Target, a bacterial 4a-hydroxytetrahydrobiopterin dehydratase: MVMTKEEIEKELSQIKNWYYDGKHIVRDIETKNFKETMIIVNLIAGISEAHFHHPDVEFGYKRIKIKLMTHSENGITEKDIKLAKDLENFMGKILQR

Starting antibody Fv: VH: QVQLVQSGAEVKKPGSSVKVSCKASGGSLFNHRVSWVRQAPGQGLEWMGWIIQFFGLTNYAQKFQGRVIITADESSNTAYMELNSLKSEDTAVYYCAKRPFDFFFFGEDEDEDDVIIWGQGTMVTVSS VL: DIVLTQTPLSLPVSLGDQASISCRSSQSLLDGRGNSYLHWYLQKPGQSPKLLIYKASNRASGVPDRFSGSGSGTDFTLKISRVEAEDLGVYFCSQDHILKPQTFGAGTKLELK

The site was largely helical. Heavy-chain CDR-H2 covered N42, L43, F90 and K93, CDR-H3 met N42 and G46, and the light chain reached I47, E49, H51, F52 and F90. Binder residues carry the prefix H: (heavy) or L: (light), target residues carry none, and numbering is sequential along each chain. All structures and binding outcomes were computed rather than measured. Each step edited the parent, the best design up to that point.

## Step 1

With L:G32K/L:I98S in place, the binder was predicted to underperform the parent. L:G32 had grazed H51 and F52, and L:I98 had rested against H51. The variant could not be placed reliably, so crowding by lysine and lost nonpolar contact at serine remained conjectures.

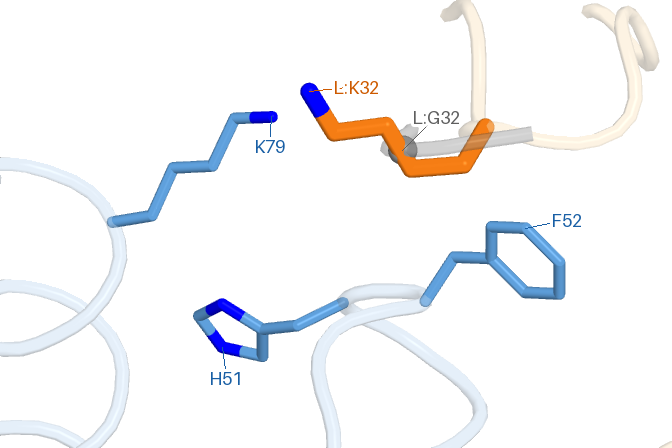
L:G32K near H51, F52 and K79, with the old side chain gray, the new one orange and target residues blue. Throughout, dashed lines are the polar contacts of just the one model drawn; the discussion ignores those that don't recur across predictions.

## Step 2

In silico, the affinity of H:F55I/H:L57I declined relative to the parent. H:F55 had lain against N42 and L43, and H:L57 against F90 and K93. No dependable pose emerged. Both replacements were hydrophobic, suggesting that shape mattered and that β-branched isoleucine fitted poorly.

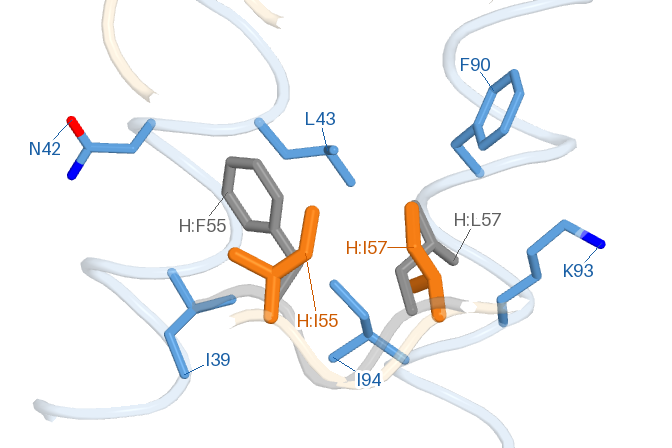
H:F55I/H:L57I with I39, N42, L43, F90, K93 and I94.

## Step 3

The H:F105T/L:D31E change seemed to do little to predicted binding, and the parent stayed. Threonine gave up the ring's contact with N42 and only brushed G46, while H:F106 settled against G46, perhaps compensating. Either acid at L:31 merely skimmed A50.

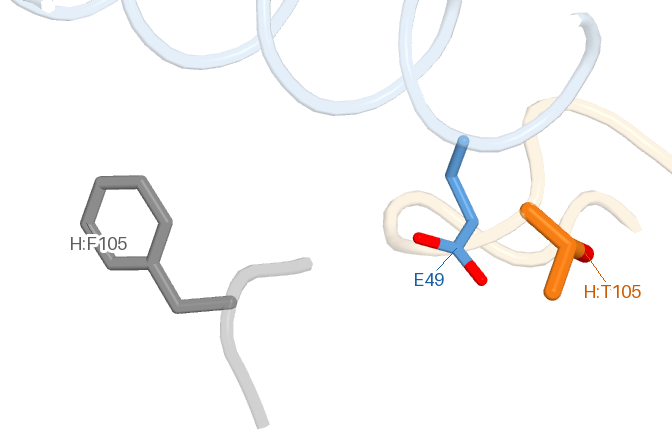
H:F105T near E49, with the parent superimposed on the new pose.

## Step 4

Modelled binding of H:L57Y/L:R33W/L:I98V showed a loss relative to the parent. The edits enlarged the residue facing F90 and K93, removed the L:R33 salt bridge to E49 and shortened the side chain at H51. The resulting pose was uncertain, and no single edit could be blamed.

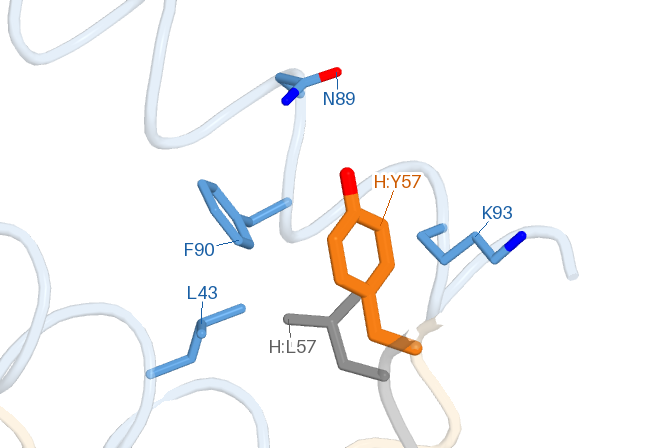
H:L57Y with L43, N89, F90 and K93.

## Step 5

On this prediction, H:F54Y/L:K100Y made binding stronger, and both edits were carried forward. Where H:F54 had only grazed I39 and N42, tyrosine sat against both and hydrogen-bonded to N42, whose amide suits a hydroxyl partner. L:L99 also gained H51. Neither residue at L:100 made lasting contact, so H:Y54 was the likelier contributor, although it was not tested alone.

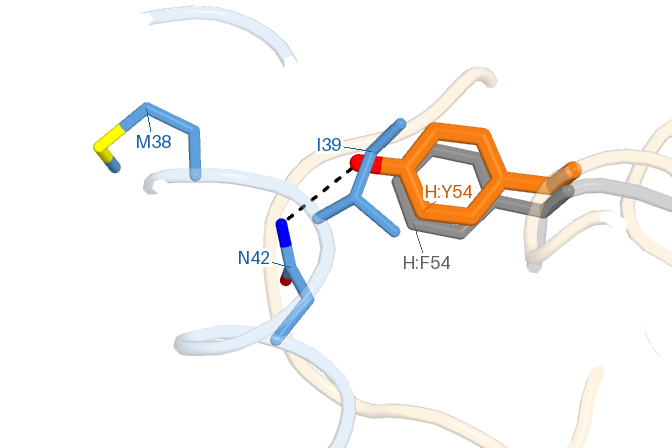
H:F54Y with M38, I39 and N42.

## Step 6

With H:Y54F/H:L57F in place, the binder fell far below the parent in the prediction. The edits removed the hydroxyl beside N42 and put a ring where leucine had met F90 and K93. No reliable complex was obtained, but a lost hydrogen bond and excess bulk were both plausible causes.

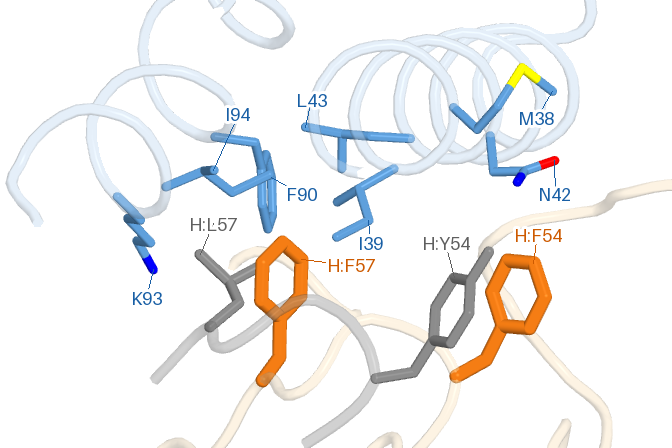
H:Y54F/H:L57F with I39, N42, F90, K93 and their neighbours.

## Step 7

In silico, the affinity of H:F105S/L:L99D dropped steeply, and its pose was unresolved. H:F105 had only brushed N42, whereas L:L99 had nestled among I47, A50 and H51. Burying a carboxylate on that largely nonpolar patch was probably the greater cost.

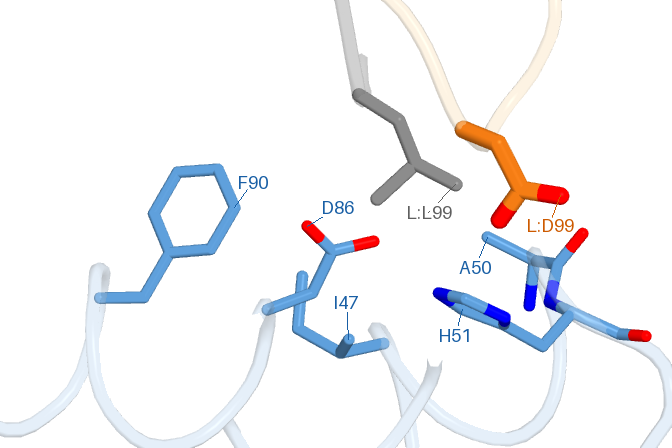
L:L99D superimposed on the parent's pose, with I47, A50, H51, D86 and F90.

## Step 8

The H:D102P/H:F103M change seemed to help predicted binding and was kept. Aspartate had made no stable contact, but proline lay against E49. Methionine relinquished G46, which H:F101 took over, while H:F104 gained A45, H:F105 gained V41 and L:L99 lost H51. Proline may have reshaped the loop while removing a negative charge near E49.

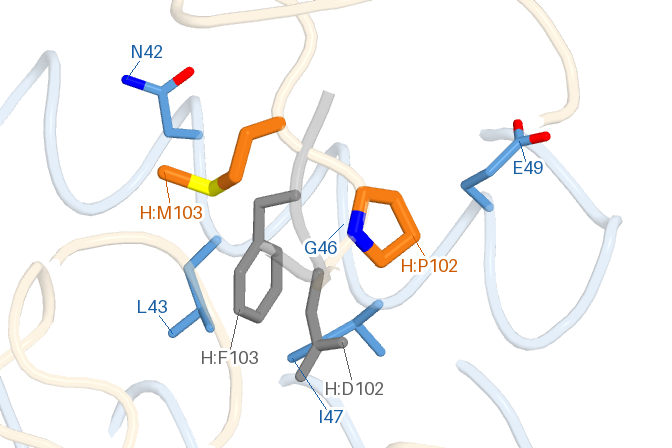
H:D102P/H:F103M with N42, L43, G46, I47 and E49.

## Step 9

For H:P102H/H:F105V, computed binding showed a loss against the parent. Histidine lost proline's contact with E49, and valine left V41 and N42 to skim E49. H:F104 also came away from E49. A new contact between L:Y100 and F90 apparently did not offset the loosened CDR-H3.

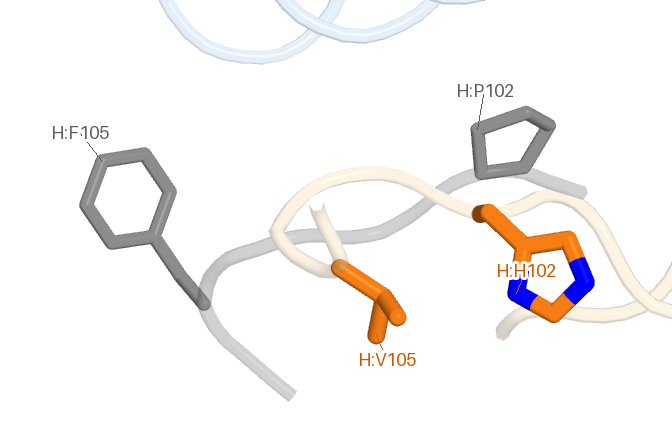
H:P102H/H:F105V, with the parent superimposed on the new pose and no target residue close enough to draw.

## Step 10

On this prediction, H:Y54T/L:R33Y made binding much weaker. Threonine lost I39 and N42, suggesting that a hydroxyl needed the ring's reach. L:Y33 kept F52 but replaced the E49 salt bridge with a hydrogen bond and packing. H:P102 lost E49, and H:F105 lost N42.

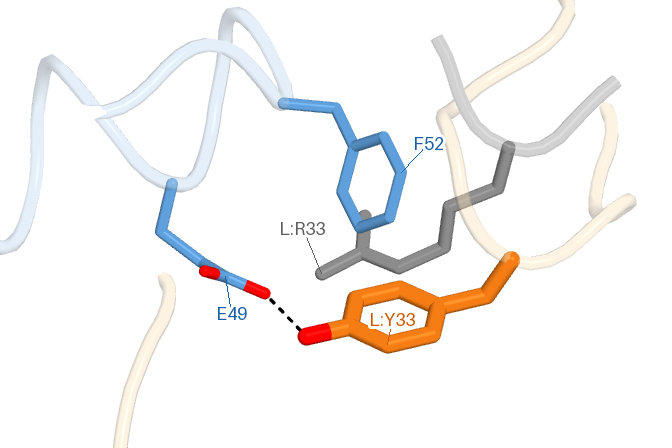
L:R33Y with E49 and F52.

## Step 11

With H:F101N/L:R33M in place, the binder was predicted to trail the parent. Asparagine left G46, where the lack of a side chain offers a flat surface for a ring. Methionine kept F52 but could not form the salt bridge. H:P102 and H:F104 lost contacts too, and gains by H:N59, H:F105 and L:L99 apparently fell short.

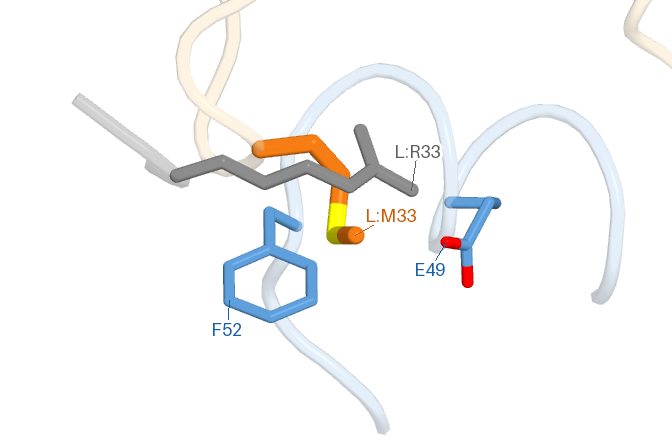
L:R33M with E49 and F52.

## Step 12

In silico, the affinity of H:R99S/H:V115S improved, and this variant became the parent. Neither position engaged the target steadily before or after, so the contacts did not explain the gain. An indirect effect on CDR-H3 conformation was possible.

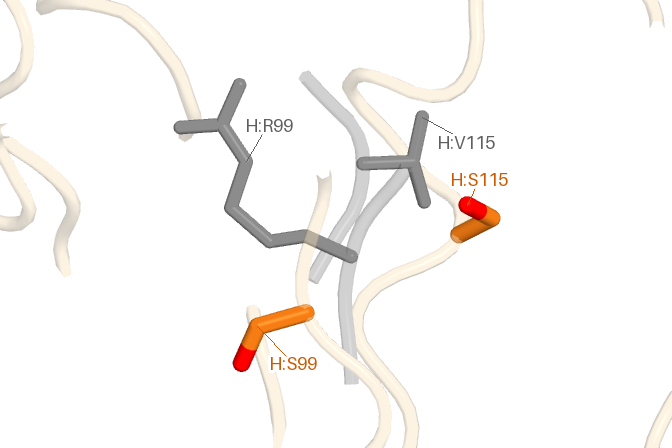
H:R99S/H:V115S, with no target residue close enough to draw.

## Step 13

The H:Y54F/L:R33Q/L:Y100R change seemed to leave predicted binding about level and was not kept. Phenylalanine retained N42 but lost I39 and the hydrogen bond, and glutamine retained F52 without the E49 salt bridge. At D86, arginine replaced tyrosine's hydrogen bond and packing with a salt bridge. That pairing, and a new backbone hydrogen bond from H:G56 to R97, may have balanced the losses.

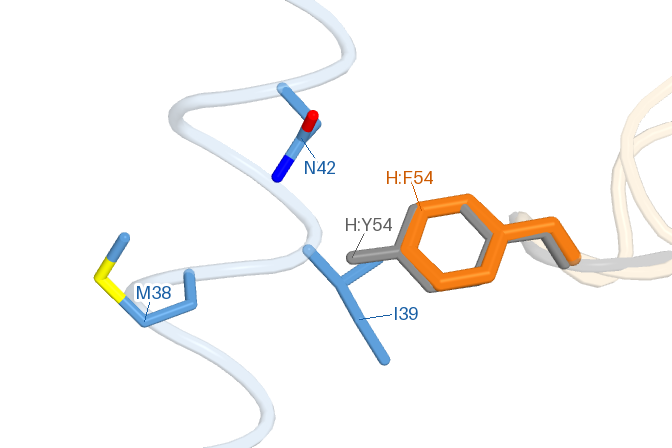
H:Y54F with M38, I39 and N42.

## Step 14

Modelled binding of H:Y54F/H:P102D/L:Y100K showed a large loss. Phenylalanine only grazed N42, aspartate left E49, and lysine, despite its charge, did not engage D86. The pose shifted, with H:F101 losing G46 and H:F104 losing A45 and E49. Repulsion between H:D102 and E49 may have contributed, although three simultaneous reversions could not establish it.

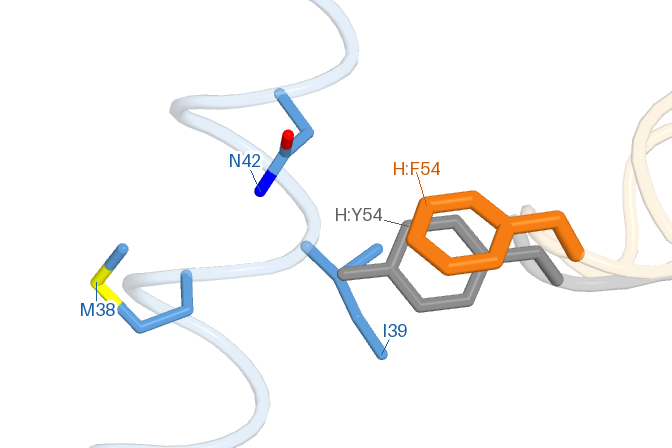
H:Y54F beside M38, I39 and N42.

## Step 15

On this prediction, H:N31Y/H:F104L/H:F105H made binding stronger, and all three edits were retained. Position H:31 had no persistent contact either way. Leucine gave up A45 and E49 and only brushed N42, while histidine lost the ring's hold on N42. The benefit may have come through other residues, since H:P102 gained G46, H:M103 gained A45 and the H:G56 backbone hydrogen-bonded to R97.

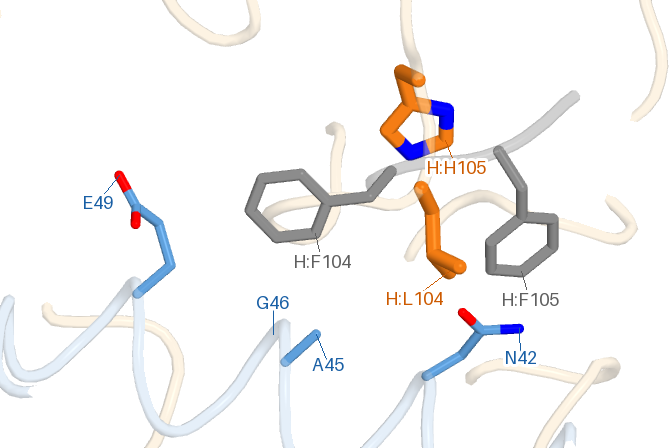
H:F104L/H:F105H with N42, A45, G46 and E49.

## Step 16

With H:F101Y/H:P102Y/L:R33T in place, the binder was predicted to underperform the parent by a wide margin. H:F101 had covered L43 and G46, and H:P102 had covered G46 and E49, but neither tyrosine held a contact. Threonine loosened the contact with F52, and the H:G56 bond to R97 disappeared. The close fit around G46 probably could not accommodate the larger side chains.

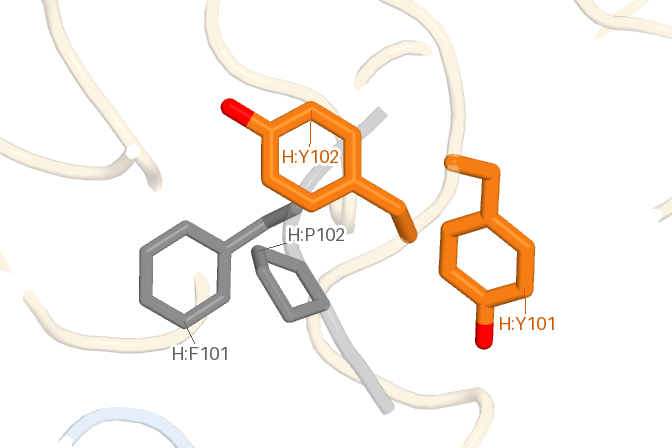
H:F101Y/H:P102Y, with the parent overlaid on the new pose and no target residue within drawing range.

## Step 17

In silico, the affinity of H:Y54G/H:F55V declined sharply. The parent's two rings had spanned I39, N42 and L43, with tyrosine hydrogen-bonded to N42. The variant had no trustworthy placement, but glycine and valine were presumably too small to cover that surface.

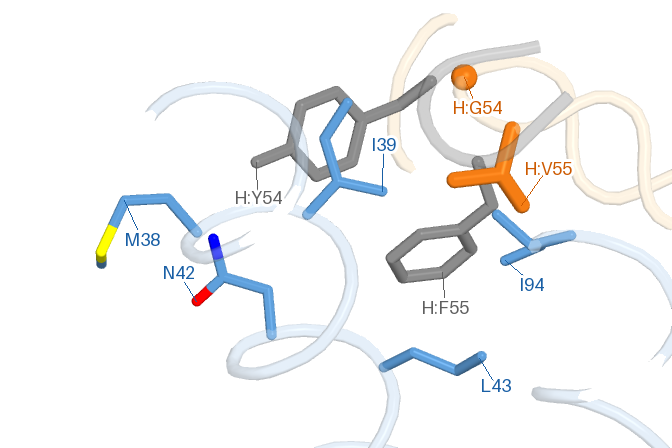
H:Y54G/H:F55V superimposed on the parent's pose, with M38, I39, N42, L43 and I94.

## Final design

The best design came from step 15 and was predicted to bind far better than the start. It carried H:N31Y/H:F54Y/H:R99S/H:D102P/H:F103M/H:F104L/H:F105H/H:V115S and L:K100Y.

Final sequence: VH: QVQLVQSGAEVKKPGSSVKVSCKASGGSLFYHRVSWVRQAPGQGLEWMGWIIQYFGLTNYAQKFQGRVIITADESSNTAYMELNSLKSEDTAVYYCAKSPFPMLHFGEDEDEDDSIIWGQGTMVTVSS VL: DIVLTQTPLSLPVSLGDQASISCRSSQSLLDGRGNSYLHWYLQKPGQSPKLLIYKASNRASGVPDRFSGSGSGTDFTLKISRVEAEDLGVYFCSQDHILYPQTFGAGTKLELK

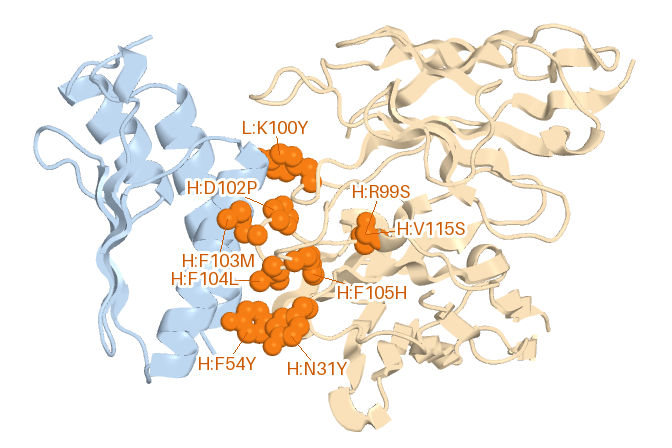
The final complex, with the target pale blue, the binder pale orange and side chains that differ from the start as orange spheres.

## What the predictions favored

The predictions favored close nonpolar cover of the helical surface, supported by hydrogen bonds. In CDR-H2, this meant tyrosine at H:54 and phenylalanine at H:55 over I39, N42 and L43, with H:W50 and leucine at H:57 against F90. The backbones of H:G56 and H:T58 bonded to R97 and K93, respectively. In CDR-H3, phenylalanine at H:101, proline at H:102 and methionine at H:103 closed around G46. Serines at H:99 and H:115 were favored as a pair without steady contact, and H:104 and H:105 did not need phenylalanine.

In the light chain, the models favored leucine at L:99 against I47, A50 and F90, and a partner for D86 at L:100, a role that tyrosine or arginine filled but lysine did not. L:R33 lay against F52, although its salt bridge to E49 was absent from the final model.

The changes to avoid, all inferred from combined edits, were small residues at H:54, β-branching at H:55, aromatic or β-branched replacements at H:57, more polar residues at H:101, loss of proline at H:102 and a negative charge at L:99.